An aspartate on a helix of the target, a bacterial glutaredoxin domain-containing protein, is the most distinctive residue of this site: the starting design, a 91-residue minibinder, surrounds it with basic and aromatic side chains.

Target sequence: MKKVEVYYATYCPYSIKALKMLDEKGIEYKSYAIDDDEDKLREKLGEYYKIEGKVTVPQIIVDNKRIGGYDDIKKLDEEGRFDEIFLG

Starting binder: GKKIEKGVKELEKLVEKYAKVFDGKSEVLYAEVKKRAYILFEPKKPISEKKLRKLVRELLKIKKKYPKLKLRVHFAKPYPKSNREVNKELQ

The two are predicted to dock like this:
């Protein structure tokens, strides 16, 4: 069983699209809204996951490894690699 | 099943109505596997508390009629009210 975590903003449509995609795929995950402390939480995400440049949302994490954002999981799905990464 | 599909269609109709009320874009993203609908509004200007209360009351009617359908509402900026507070009412 994979541990899946999503850091997101409630006002961000791509964040919500990522949650919907995980829901439709039947993935169990924990989600963390960053709305109340965005600057600090983005900084912590960047430090912990070694993100170069701008730290965006959503950030999708599987077994403590950063997968990326909505575009990244959408690309994995299009390539037929979603289940390998999220269920594997 | 088919009863929840009716709920999603009622939700889509309500959301189309409120897209006009809020003068902005809207979208319903429905995840069948978890029976969860995300309702996205992108109003062009901040919305009134009165209009927000009316929307929430109508969403609660749908929630009561279709209790297996989970609802989440997300206003993109420039909406000033907390999405988290609004969604607590729909739990």

That aspartate is target D23. The site runs from it across target I16 to a loop bearing T10 and Y11. All structures and binding effects described here are computed predictions, not measurements. Each variant mutates the running best, which is initially the starting binder.

## Positions 34 and 36

Two changes are made to the binder: K to N at position 34 and R to F at position 36. The predicted outcome is a steep decline in binding. Both original residues form salt bridges with target D23, and neither replacement is charged. Losing that pairing is a plausible cause, though the variant has no reliable bound structure to inspect.

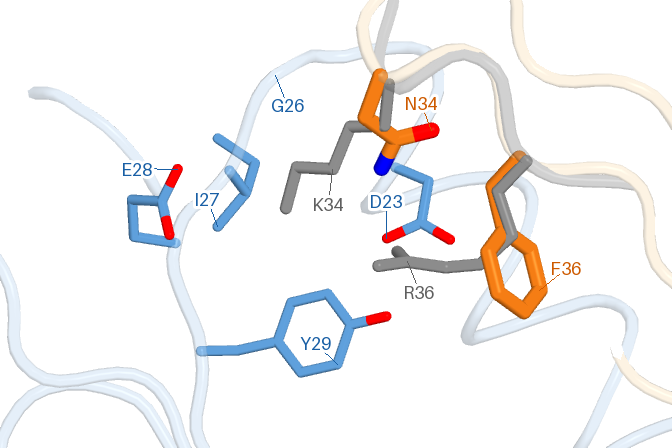
K to N at position 34 and R to F at position 36, overlaid on the earlier pose, with old side chains gray, new ones orange and target residues, including D23 and I27, blue. The close-ups each come from a single predicted structure, whose polar contacts are dashed; the text counts only contacts that most of the models share.

## Positions 27 and 33

E to D at position 27 with V to N at position 33 seems to diminish predicted affinity sharply. Binder E27 only grazes target K17, whereas binder V33 rests against target E24. The variant cannot be placed with confidence, so its contacts offer no explanation.

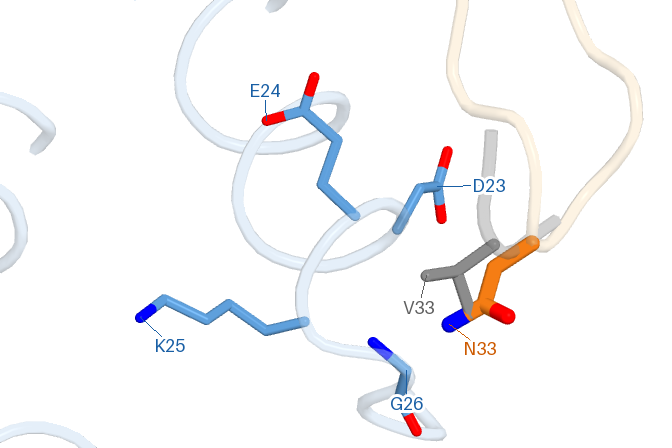
V to N at position 33, near target D23 and E24.

## Positions 27 and 74

Once E to D at position 27 and H to Y at position 74 are introduced, the modelled interaction weakens. Binder D27 makes no lasting contact. Tyrosine still lies against target T10 and I16 but lacks histidine's hydrogen bond to the T10 backbone, a likely cost. Since this complex holds together with binder D27, suspicion for the previous result falls on N33.

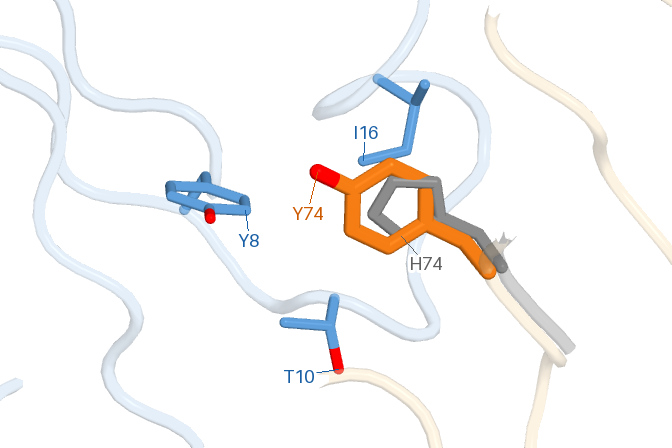
H to Y at position 74, beside target T10 and I16.

## Positions 33 and 38

Engineered into the running best, V to Y at position 33 and Y to D at position 38 greatly loosen predicted binding. Binder V33 touches target E24, while binder Y38 covers target I16, L19 and K20 and hydrogen-bonds to D23. No dependable pose emerges, perhaps because aspartate removes the ring and sets one negative charge beside another.

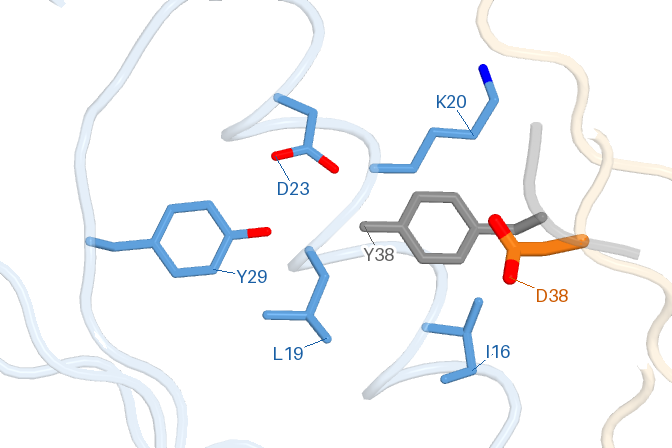
Y to D at position 38, among target I16, L19, K20 and D23.

## Positions 32 and 77

The variant with E to R at position 32 and K to R at position 77 is predicted to bind more avidly than the running best. Binder R32 keeps the backbone hydrogen bond to target E24 and adds a salt bridge to it. Binder R77 stays against target Y11 and also pairs with E38, while binder N83 gains a hydrogen bond to the target T10 backbone. Either new charge pair could help, and both mutations are carried forward.

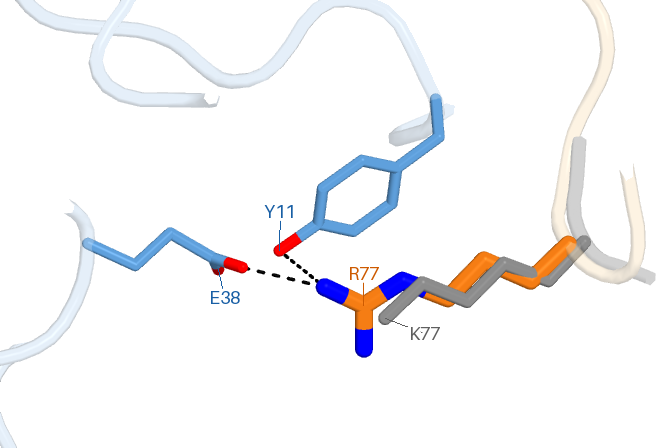
K to R at position 77, with target Y11 and E38.

## Positions 74 and 77

The binder next receives H to W at position 74 and R to V at position 77. The computed outcome is a large decline, with no trustworthy pose. Tryptophan may be too bulky for histidine's place at target T10, and valine cannot replace arginine's salt bridge to target E38.

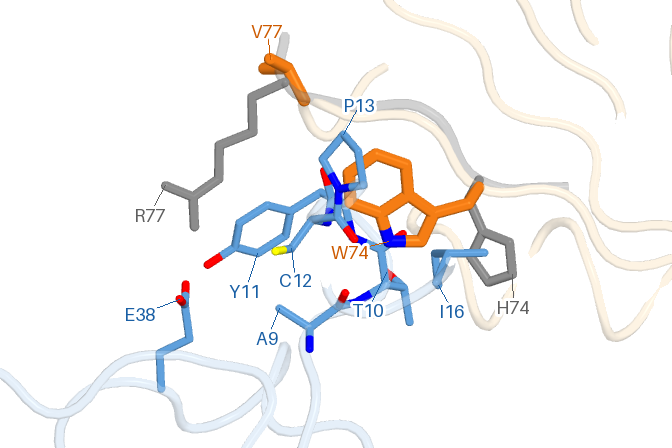
H to W at position 74 and R to V at position 77, overlaid on the earlier pose near target T10, Y11 and E38.

## Positions 36 and 75

R to K at position 36 with F to I at position 75 appears to lower modelled affinity. Lysine retains the salt bridge to target D23, isoleucine skims target Y11 as phenylalanine does, and binder E42 gains contact with target P13. These contacts do not explain the decline.

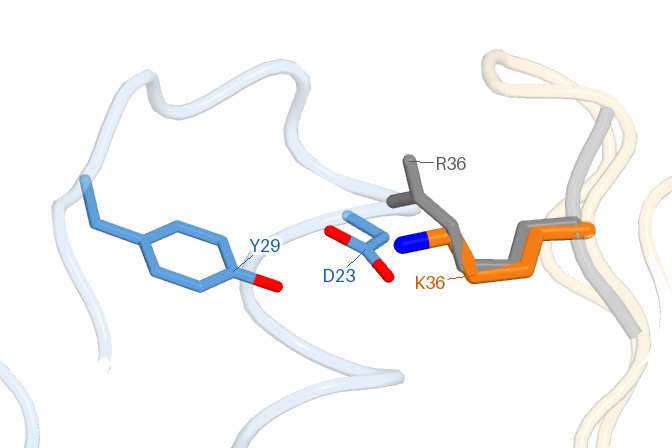
R to K at position 36, with target D23 and Y29.

## Positions 42 and 80

Once E to W at position 42 and P to A at position 80 are introduced, the predicted interaction strengthens. Glutamate scarcely reaches target P13, but tryptophan settles against it, and aromatic faces generally suit proline rings. Binder A80 brushes target Y11, where P80 has no stable contact. The tryptophan offers the clearer rationale, but its effect is not isolated. Both mutations join the running best.

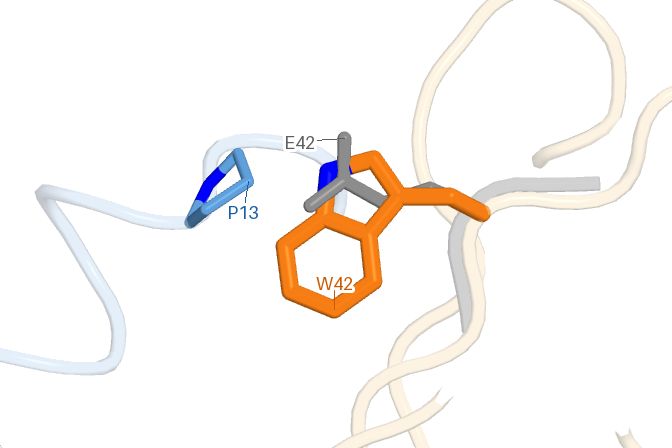
E to W at position 42, beside target P13.

## Positions 77 and 83

Built into the running best, R to K at position 77 and N to V at position 83 loosen computed binding severely. Lysine keeps arginine's contacts with target Y11 and E38. Valine, lacking an amide, gives up asparagine's hydrogen bonds to the side chain and backbone of target T10, which looks like the greater loss.

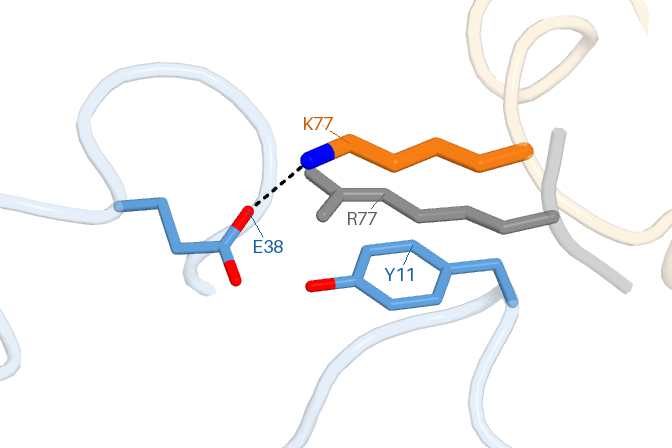
R to K at position 77, with target Y11 and E38.

## Positions 34 and 84

The variant with K to R at position 34 and R to Y at position 84 is expected to bind far less avidly than the running best. Binder R34 hydrogen-bonds to the target backbone at G26 and I27 but loses lysine's salt bridge to D23. Binder Y84 abandons both target A33 and the salt bridge to D36. Some contacts with target T10 also disappear, so the damage may be spread across the interface.

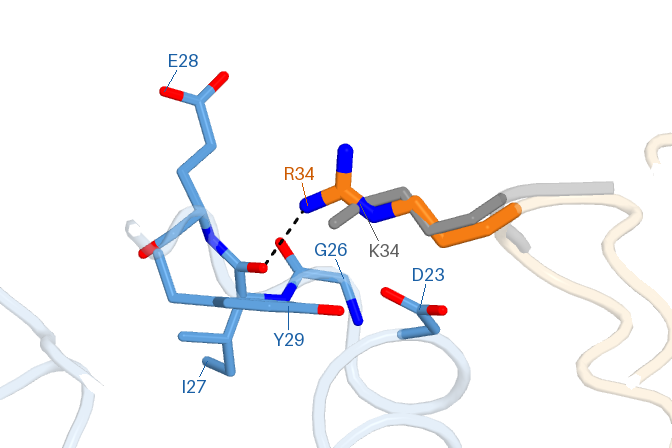
K to R at position 34, with target D23, G26 and I27.

## Positions 38 and 76

The changes here are Y to H at position 38 and A to L at position 76. The outcome is a marked decline in predicted binding. Histidine still hydrogen-bonds to target D23, but its smaller ring no longer presses against L19 or D23. Leucine reaches target Y11 and P13, where alanine only skims Y11, yet the binder loses its salt bridge to target E38 and part of its hold on T10.

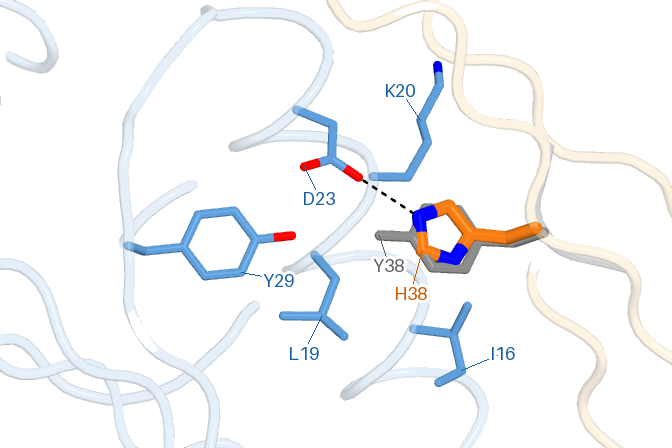
Y to H at position 38, among target I16, L19, K20 and D23.

## Positions 76 and 84

A to P at position 76 with R to D at position 84 seems to cut computed affinity drastically, leaving the bound arrangement uncertain. Aspartate would likely repel target D36, arginine's partner, and proline may distort the binder loop beside target Y11.

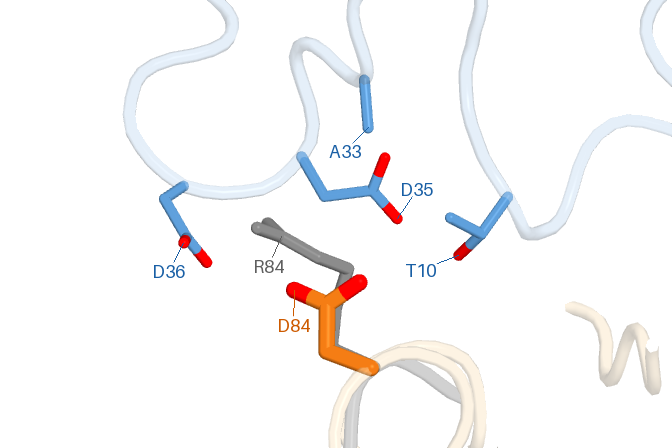
R to D at position 84, overlaid on the earlier pose near target A33 and D36.

## Positions 36 and 76

With R to M at position 36 and A to L at position 76 in place, the modelled interaction weakens. Neutral methionine loses the salt bridge to target D23, and leucine's added packing against target Y11 and P13 apparently fails to compensate. The decline is milder than when this leucine accompanies binder H38, hinting that the tyrosine there matters.

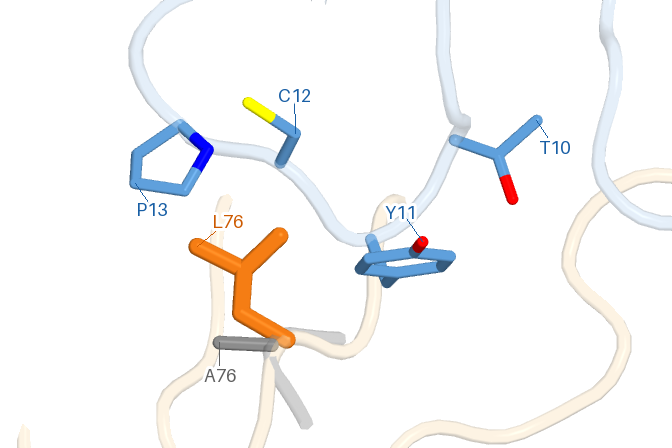
A to L at position 76, beside target Y11 and P13.

## Positions 29 and 83

Engineered into the running best, L to E at position 29 and N to H at position 83 greatly loosen predicted binding. Binder L29 lies against target K17 and K20, probably using their hydrocarbon stems, so an acid need not suit it. Histidine may also disrupt asparagine's hydrogen bonds to target T10. Without a credible pose, both ideas remain tentative.

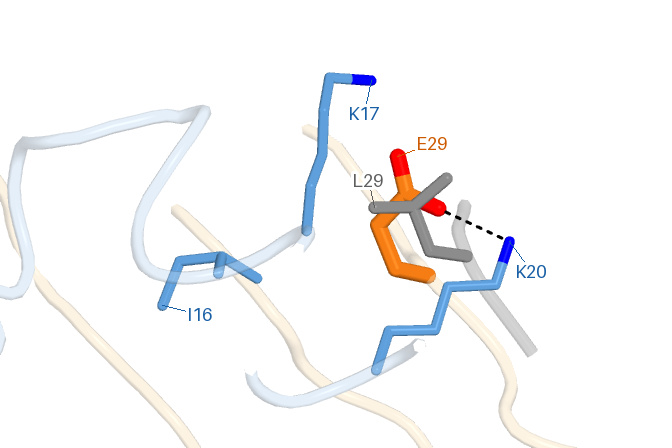
L to E at position 29, near target I16, K17 and K20.

## Positions 40 and 74

The variant with L to W at position 40 and H to F at position 74 is predicted to bind much less avidly. Leucine touches only target I16, whereas tryptophan also spreads over Y11, C12 and P13 and hydrogen-bonds to the target backbone. Phenylalanine trades histidine's contacts for target Y11. The binder shifts, gaining a salt bridge to target K17 but losing the packing of its own A31 and the backbone hydrogen bond of its R32. New contacts seem a poor exchange for the original fit.

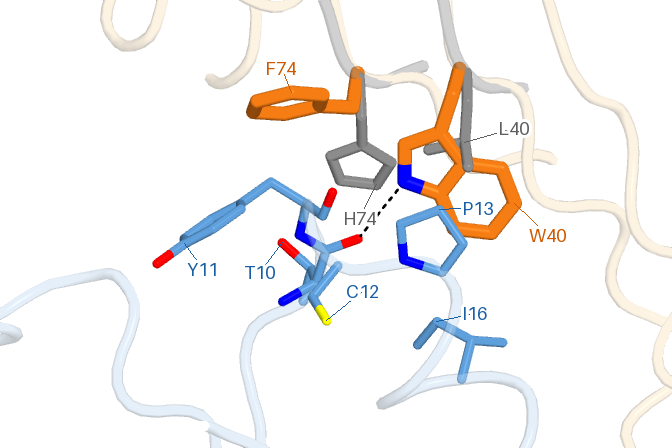
L to W at position 40 and H to F at position 74 near target T10, Y11 and I16, with the old binder overlaid on the new pose.

## Positions 31 and 74

The binder is given A to E at position 31 and H to Y at position 74. The computed outcome is a severe decline, with no convincing pose. Binder A31 sits against target D23 and E24, where glutamate probably brings crowding and repulsion. Tyrosine may again forfeit the hydrogen bond to target T10.

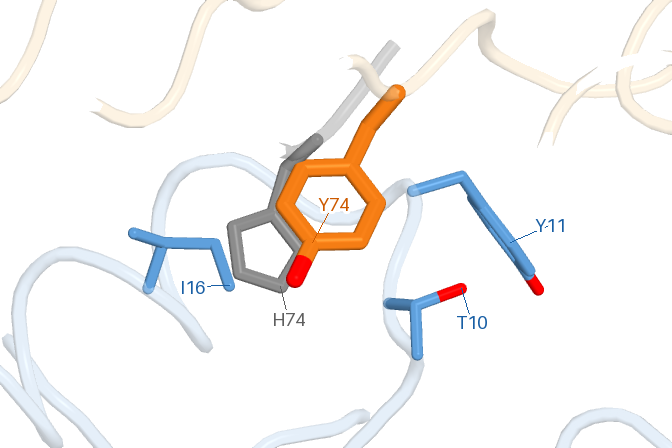
H to Y at position 74, near target T10, Y11 and I16.

## Positions 36 and 72

R to E at position 36 with R to F at position 72 seems to diminish predicted affinity greatly, and the binder's placement becomes unclear. Binder R72 has no persistent target contact, so charge reversal opposite target D23, the partner of binder R36, is the likelier cause.

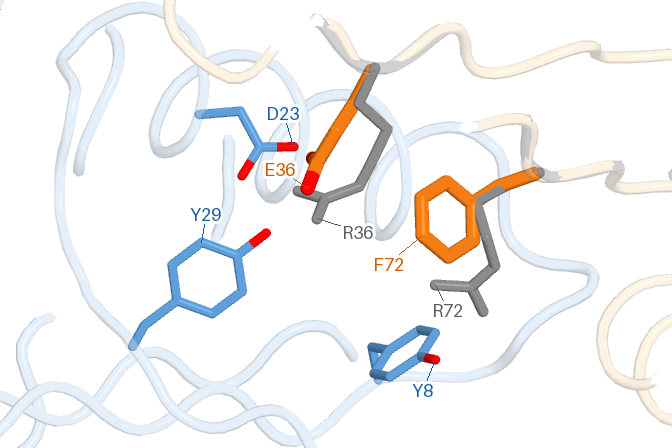
R to E at position 36 and R to F at position 72, overlaid on the earlier pose near target Y8, D23 and Y29.

## Positions 32 and 36

Once R to V at position 32 and R to H at position 36 are introduced, the modelled interaction weakens sharply, with no well-defined complex. Valine might disturb the backbone hydrogen bond to target E24. Histidine, short and mostly neutral, is probably a poor substitute in the salt bridge to target D23.

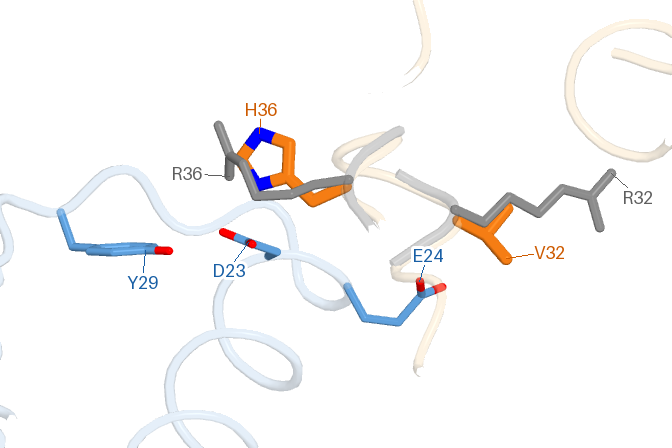
R to V at position 32 and R to H at position 36, overlaid on the earlier pose near target D23 and E24.

## What the target wants

The best design overall carries E to R at position 32, E to W at position 42, K to R at position 77 and P to A at position 80. It is predicted to bind far better than the start, through a confidently modelled interface.

Final binder: GKKIEKGVKELEKLVEKYAKVFDGKSEVLYARVKKRAYILFWPKKPISEKKLRKLVRELLKIKKKYPKLKLRVHFARPYAKSNREVNKELQ

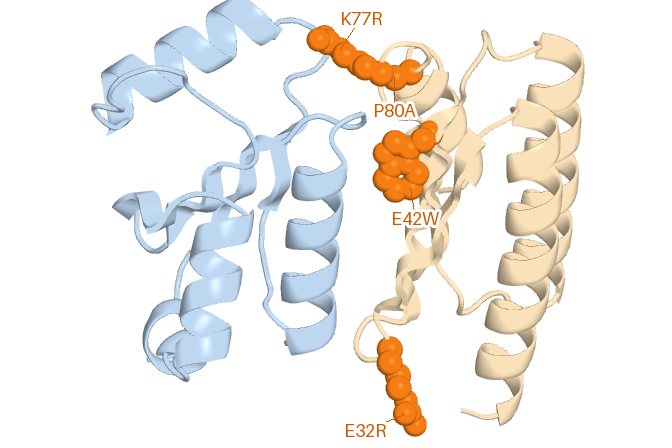
The final complex, with the target pale blue, the binder pale orange and side chains that differ from the start as orange spheres.

The predictions favor positive charge facing the target's acids: binder K34 and R36 at target D23, binder R77 at target E38, and binder R84 at target D36. Binder R32 belongs to a favored pair of mutations, although only its backbone hydrogen bond to target E24 persists in the final model.

Along the target helix, they favor a small A31 on the binder, nonpolar L29, V33 and L40, the broad ring of Y38, and W42 against target P13. At target T10, they favor the hydrogen-bonding side chains of binder H74 and N83.

Because the mutations come in pairs, these preferences are inferences. They argue against placing acids opposite the target's acids, stripping hydrogen bonds from target T10, and adding bulk at binder positions 40 and 74. Even swaps between lysine and arginine deserve caution.